Designing an antibody Fv against a PepSY domain

The site on this PepSY domain-containing protein from Macrococcus posed a problem of mixed chemistry. Its strands and loops placed aromatic and aliphatic side chains among acidic and basic ones, so a binder had to cover greasy surface while accommodating charges of both signs.

The target sequence was: MNKKWWIGSSIVVAALVAGYLFSRRYRLMNPELLLEDMKKKFNGVESSFIVYTPERYKKFGVETQVYRGGVTTNFDNYKEEFEFIVDAYTGQLIDCVEMTHEN

The starting Fv was: VH: QVQLVQSGAEVRKPGASVTVSCKTSGYKFFANDIVWVRQAPGQGLEWMGVISHNQDGQYFAQKFKGRVTLTRDTSTSTVFMELSSLRSDDTAIYYCARERLSLRDDYPSSEIIFWGQGTLVTVSS VL: DIVMTQSPLSLPVTPGEAASISCRSSQSLEDSNGKNRLDWYLQKPGQSPQLLIYLASNRATGVPHRFSGSGSGTEFTLKISRVEAEDVGVYYCMQHDDLPTFGQGTKVEIK

This is the structural model for those sequences.
Amino acid sequence: MNKKWWIGSSIVVAALVAGYLFSRRYRLMNPELLLEDMKKKFNGVESSFIVYTPERYKKFGVETQVYRGGVTTNFDNYKEEFEFIVDAYTGQLIDCVEMTHEN
Amino acid sequence: QVQLVQSGAEVRKPGASVTVSCKTSGYKFFANDIVWVRQAPGQGLEWMGVISHNQDGQYFAQKFKGRVTLTRDTSTSTVFMELSSLRSDDTAIYYCARERLSLRDDYPSSEIIFWGQGTLVTVSS
Amino acid sequence: DIVMTQSPLSLPVTPGEAASISCRSSQSLEDSNGKNRLDWYLQKPGQSPQLLIYLASNRATGVPHRFSGSGSGTEFTLKISRVEAEDVGVYYCMQHDDLPTFGQGTKVEIK
Repeated sequence: MNKKWWIGSSIVVAALVAGYLFSRRYRLMNPELLLEDMKKKFNGVESSFIVYTPERYKKFGVETQVYRGGVTTNFDNYKEEFEFIVDAYTGQLIDCVEMTHEN
Repeated sequence: QVQLVQSGAEVRKPGASVTVSCKTSGYKFFANDIVWVRQAPGQGLEWMGVISHNQDGQYFAQKFKGRVTLTRDTSTSTVFMELSSLRSDDTAIYYCARERLSLRDDYPSSEIIFWGQGTLVTVSS
Repeated sequence: DIVMTQSPLSLPVTPGEAASISCRSSQSLEDSNGKNRLDWYLQKPGQSPQLLIYLASNRATGVPHRFSGSGSGTEFTLKISRVEAEDVGVYYCMQHDDLPTFGQGTKVEIK
């Protein structure tokens, strides 16, 4: 095989990977779609919200951007409130807490 | 209320392994990260590792890599910490703890708030 | 690992006096948001630790206002404006800019 061709192919692949990683770094998912995905994890959703401005978040040395939001459920007159953050790049749920709130 | 209840005290000889359990209650739909911290008698706190609610979220302090195994049984809401190749200086109280997301400041943070009661592990000849 | 160094390691105080505990890190704890990822814990005798201060200067819920945190970068201070008997115990700083590490602890006791 020609060494020039192999080296050129490797550089092109590296550039495409770098370009993909750079583009992914600046692409945030639509917060409305992420809220709808979150709502599917609950029964009896009464209300919900998501903050459209992403926030930086760090845990265990890893930094990302997140959307914060909330869901209120009402199931047989039993209300629960949850607050969450989702990764703005991947849509993955990072953390969700139940608020100490009673009927 | 969130509670973390740990298994009882253990005695082991050097070279053995020990497993400490940590059962969580009061908040189970969205399992949180469970952190392990130990404290040798008369000594300070030492962070050991964490198991998150997903499969890829396990991190360990360098000192414990290779000796600590964390597992989760979601059906019982229980996390297990196994420490192998025990030495006398592994004698300590072992705590499990849970972080809570805080959204009341100007950006999100997680802090260790809920602690188990501690489990004494004694390693002696 | 980030090394955390506390001083003093032992701090006898008279009730009503101010107390000051310092914590130094081997590298800056300031994250990309400008937050200093340094928390303070109190372990009272016979108890599990409890959070006092998070992100260098924020009091946790229910923590009395006599506790305050300050500092940035590599140098941090916990102050107790008027020590009370219930404040005895061991105080720890903990960084979480990387995998967490604790300081050695500062034992506060009434003399």

Every structure and outcome here came from computational prediction, and none was tested experimentally. Binder residues are marked VH or VL and numbered sequentially along each chain, not by an antibody scheme; unmarked residues belong to the target. Each variant was compared with the baseline, the best design up to that point.

1. VH F30G removed a CDR-H1 ring that lay against Lys41, Phe42, Phe82, Leu93 and Cys96. The variant scored level with the baseline and was not kept. Glycine made no lasting contact, but neighbouring VH Phe29 reached Cys96, which may have partly compensated.

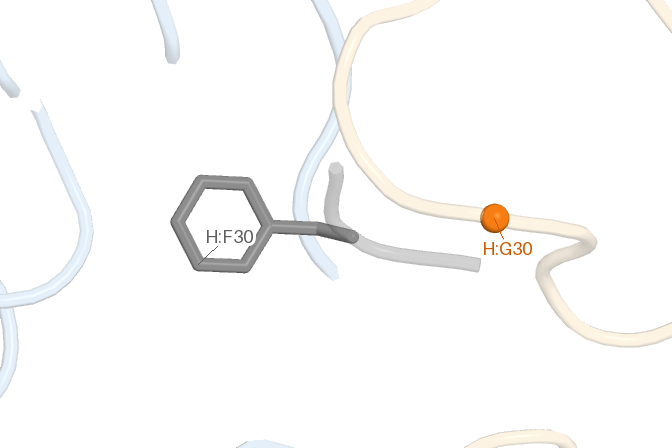
VH F30G, with no target residue near enough to draw; close-ups show the old side chain in gray, the new in orange and target residues in blue. In every panel, a dashed line is a polar contact in that particular model; the text counts only contacts that most of the models share.

2. VH S110E replaced a CDR-H3 serine that hydrogen-bonded to Tyr57 and touched Lys59. It made no appreciable difference in silico. The glutamate formed a salt bridge with Lys59, but lost the hydrogen bond and sat close to Asp95. Attraction to one neighbour was probably offset by repulsion from the other.

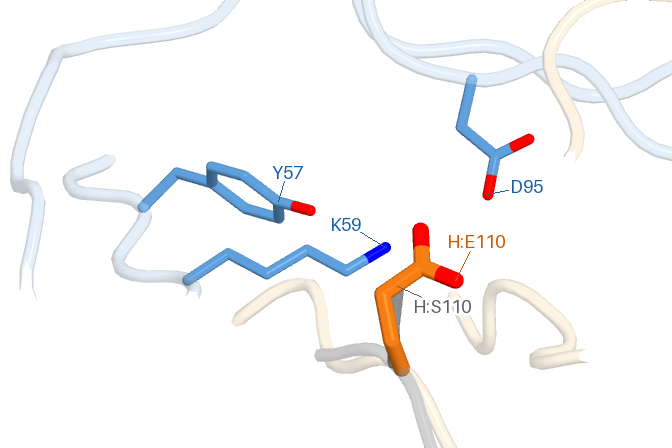
VH S110E with Tyr57, Lys59 and Asp95.

3. VH Y59V shortened a CDR-H2 residue that rested on Phe60. Again the result matched the baseline. Valine had no persistent target contact, but VH Trp47, VH Val50 and VL Leu99 also surrounded Phe60, perhaps making the tyrosine dispensable.

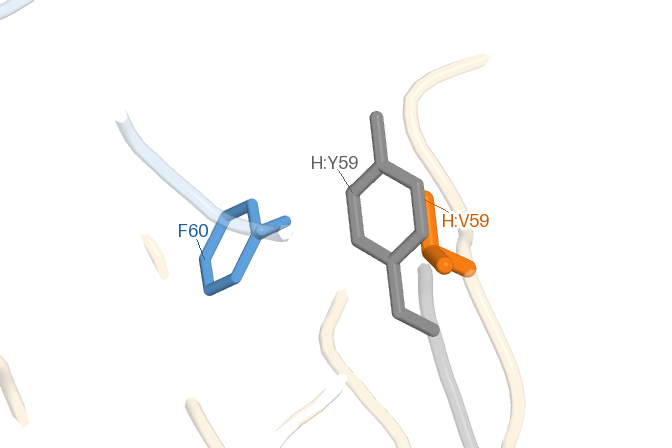
VH Y59V with Phe60.

4. VH L101P altered the CDR-H3 leucine covering Phe84, Ile85 and Asp95. This variant underperformed in silico. Proline touched only Val97, VH Leu103 took over Phe84 and Ile85, and VH Ser110 lost its bond to Tyr57. A short, backbone-constraining ring apparently could not cover this largely hydrophobic patch and forced the loop to adjust.

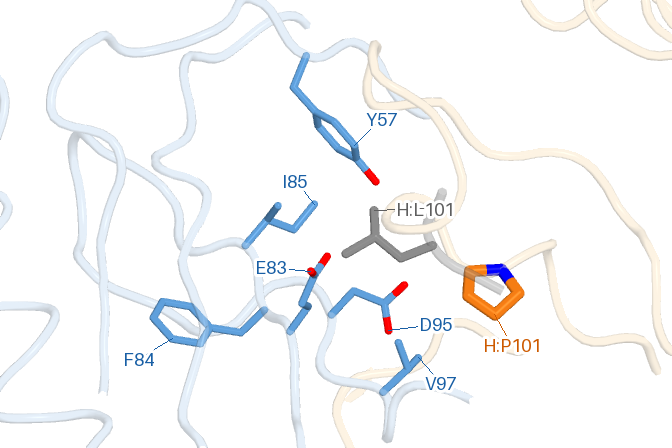
VH L101P with Tyr57, Glu83, Phe84, Ile85, Asp95 and Val97.

5. VL S32W exchanged a CDR-L1 serine, hydrogen-bonded to Glu63, for tryptophan. It scored above the baseline and was carried forward. The indole lay along Arg56, Tyr57 and Lys58, while VH Pro108 lost contact with Glu55. Arginine and lysine have long aliphatic stems that suit a flat aromatic ring, and covering them likely outweighed an exposed hydrogen bond.

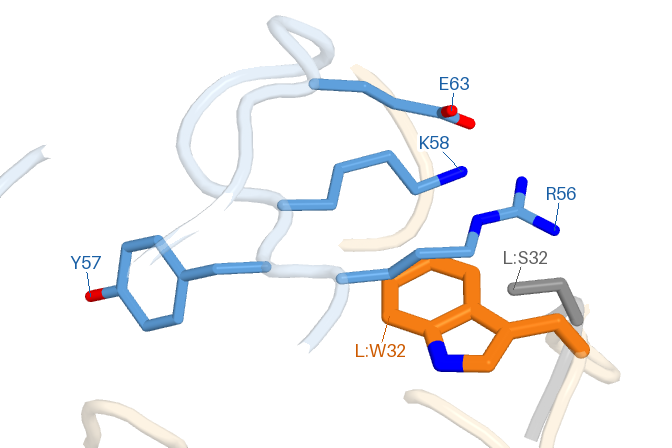
VL S32W with Arg56, Tyr57, Lys58 and Glu63.

6. VL D97G, made on the new baseline, removed a CDR-L3 aspartate that held Lys58 through both a salt bridge and a backbone hydrogen bond. The score fell below the baseline. Glycine preserved the backbone bond but not the salt bridge, suggesting that the charge pairing mattered in its own right.

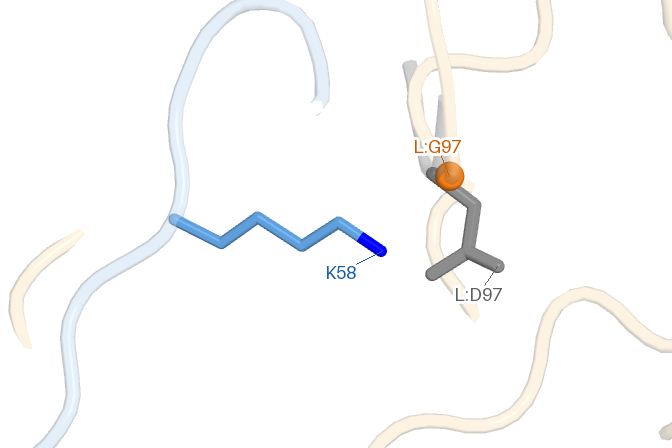
VL D97G with Lys58.

7. VL D97V put a branched hydrophobic side chain in place of the same partner of Lys58. It scored far below the baseline, and the Fv could not be placed reliably on the target. Like glycine, valine lacked the charge; its bulk may also have crowded the lysine, though no dependable structure was available to show this.

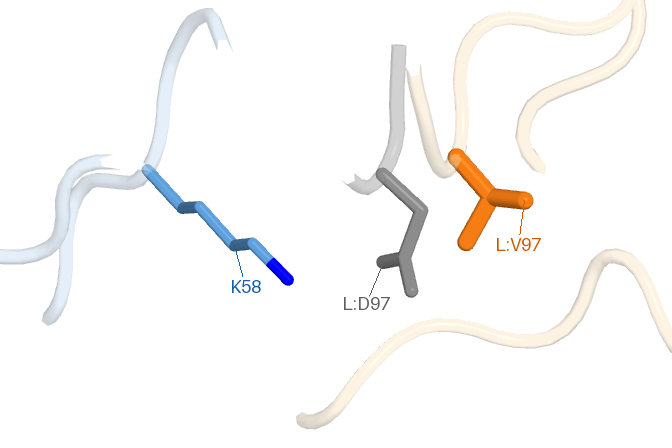
VL D97V with Lys58.

8. VH N54I replaced a CDR-H2 asparagine that hydrogen-bonded to Gln92. Variant and baseline came out about even. Isoleucine met Tyr57, Lys59, Val62, Thr64 and Ile94, while VL Leu99 came away from Phe60. The new packing may simply have balanced what was surrendered, and the asparagine stayed.

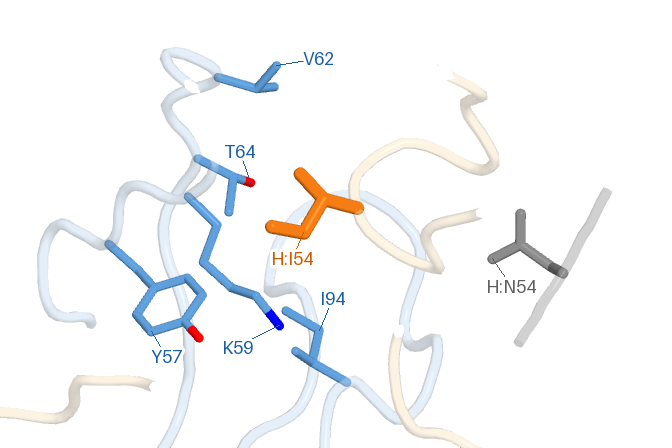
VH N54I with Tyr57, Lys59, Val62, Thr64 and Ile94.

9. VH R100S trimmed a CDR-H3 arginine that only grazed Asp95, Val97, Glu98 and Glu102. The score was essentially unchanged. Serine retained just a faint contact with Val97. Despite its acidic surroundings, the arginine had formed no steady salt bridge, so there was probably little to lose.

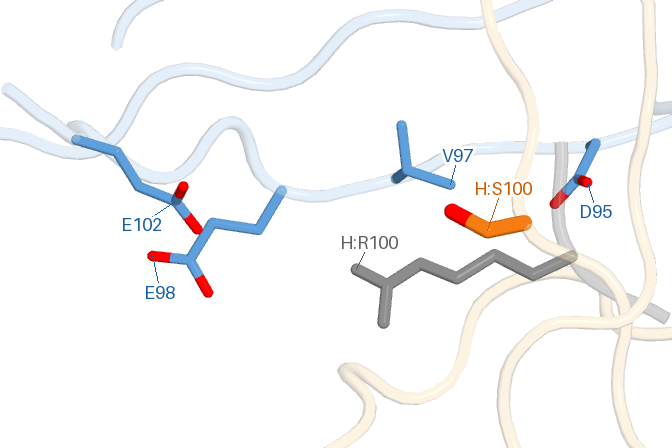
VH R100S with Asp95, Val97, Glu98 and Glu102.

10. VL L99D introduced a charge where a CDR-L3 leucine lay against Phe60. The variant underperformed the baseline in silico. Aspartate scarcely reached the ring, VH Asp33 also lost Phe60, and VH Tyr59 lost Val62. A carboxylate prefers water to an aromatic face, which plausibly loosened the pocket around Phe60.

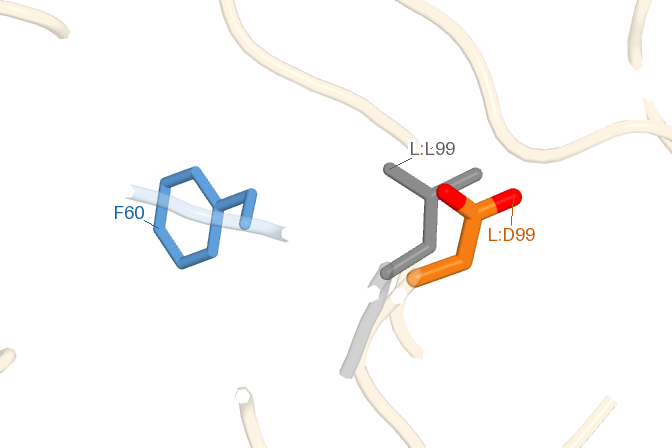
VL L99D with Phe60.

11. VH R100K returned to the arginine at the fringe of Asp95, Val97, Glu98 and Glu102, this time conserving its charge. It scored on a par with the baseline. Lysine brushed Asp95 and Val97. With serine and lysine both tolerated, this side chain seemed to contribute little.

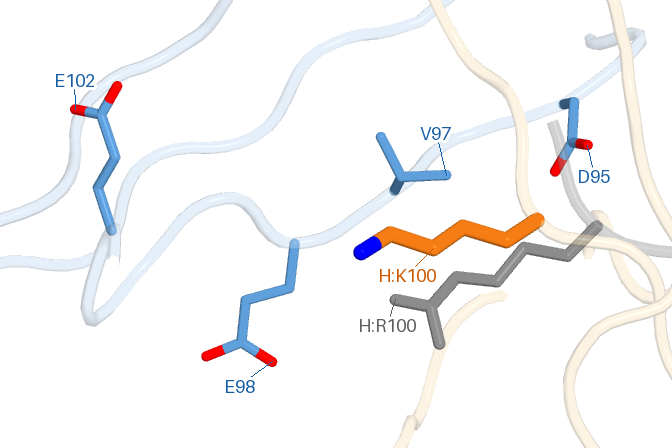
VH R100K with Asp95, Val97, Glu98 and Glu102.

12. VL D98I changed a CDR-L3 aspartate in glancing contact with Phe60 and Gly61. It came in below the baseline. Isoleucine touched the same residues just as lightly, and VH Asp33 lost contact with Phe60. The direct contacts did not explain the decline, although a change in loop shape was possible.

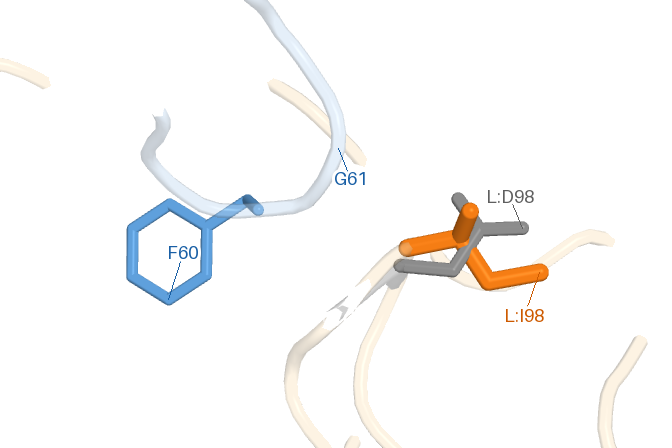
VL D98I with Phe60 and Gly61.

13. VH P108A replaced a CDR-H3 proline that sat against Tyr57 and Ile85. It outperformed the baseline in silico and succeeded it. Alanine kept both contacts, and the backbones of VH Arg104 and VH Tyr107 gained hydrogen bonds to Arg68. The backbone bond from VH Leu101 to Asp95 disappeared, as did the bond from VH Ser110 to Tyr57. Removing the proline's constraint may have let the loop settle around Arg68.

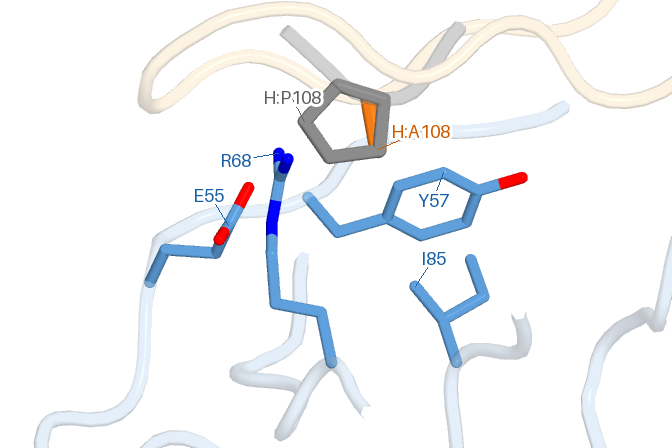
VH P108A with Glu55, Tyr57, Arg68 and Ile85.

14. VL R37L, made with both retained substitutions in place, removed a CDR-L1 arginine that lay alongside Lys58 and hydrogen-bonded to its backbone. The variant scored below the baseline. Leucine hardly reached Lys58; VH Asp33 and VH Tyr59 lost Phe60, and VH Ala108 lost Ile85, although VH Ser110 regained its bond to Tyr57. The arginine's reach and hydrogen bond probably helped position the Fv, even beside another positive charge.

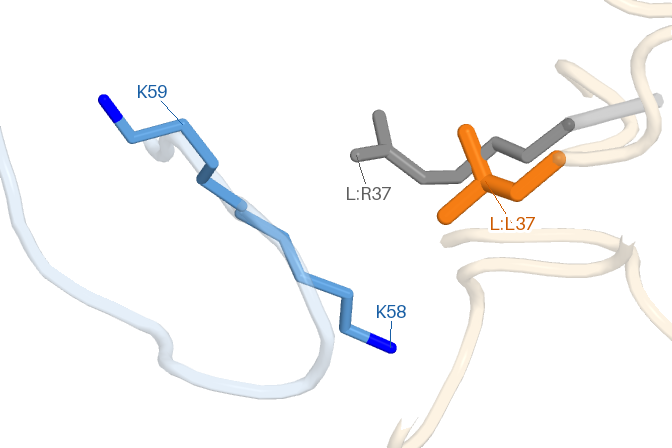
VL R37L with Lys58 and Lys59.

15. VH R104L substituted the CDR-H3 arginine whose backbone bonded to Arg68. It underperformed by a wide margin in silico. Leucine only skimmed Arg68 and Glu83, VH Leu103 lost Arg68, VH Leu101 lost Ile85, and VH Asp33 lost Phe60. New contacts with Leu93 and Glu55 arose elsewhere. Because the original bond used the backbone, the side chain's role was probably indirect, perhaps in supporting the loop's shape.

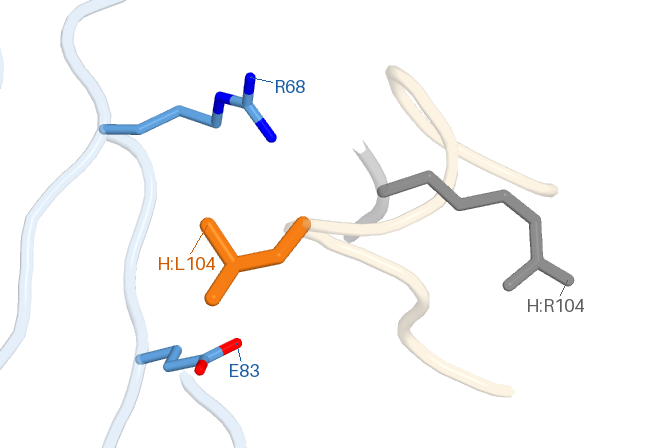
VH R104L with Arg68 and Glu83.

The best design overall combined VL S32W with VH P108A. It scored far above the starting Fv, and its interface was predicted with moderate confidence.

Its sequence was: VH: QVQLVQSGAEVRKPGASVTVSCKTSGYKFFANDIVWVRQAPGQGLEWMGVISHNQDGQYFAQKFKGRVTLTRDTSTSTVFMELSSLRSDDTAIYYCARERLSLRDDYASSEIIFWGQGTLVTVSS VL: DIVMTQSPLSLPVTPGEAASISCRSSQSLEDWNGKNRLDWYLQKPGQSPQLLIYLASNRATGVPHRFSGSGSGTEFTLKISRVEAEDVGVYYCMQHDDLPTFGQGTKVEIK

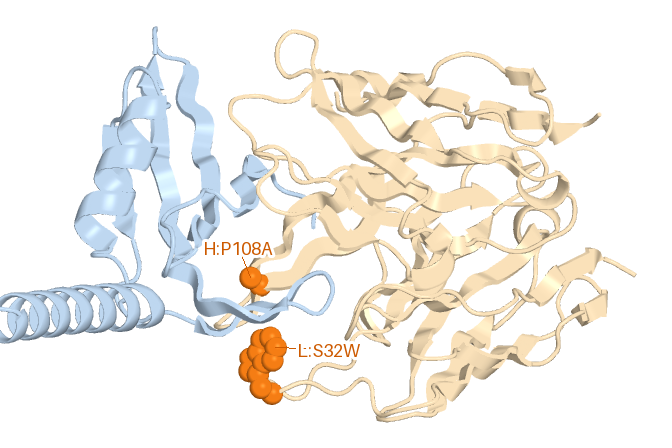
The final complex, with the target in pale blue, the binder in pale orange and side chains that differ from the start as orange spheres.

For this target, the predictions favored a firm hold on the stretch from Arg56 to Phe60. That meant a broad aromatic at VL 32, an acid at VL 97 to pair with Lys58, an arginine at VL 37 to reach that lysine's backbone, and a hydrophobic residue at VL 99 against Phe60. VH Asp33 and VH Glu99 paired with Lys59, though neither was varied. In CDR-H3, the predictions favored leucine at VH 101 over Phe84 and Ile85, arginine at VH 104, and alanine rather than proline at VH 108, with the loop backbone engaging Arg68.

VH 30, 54, 59, 100 and 110 tolerated the substitutions tried, without gaining from them. The predictions argued against removing the charge at VL 97, adding one at VL 99, or placing proline at VH 101. They also disfavored aliphatic replacements for VL Arg37, VL Asp98 and VH Arg104, even where the original side chain's contacts looked modest.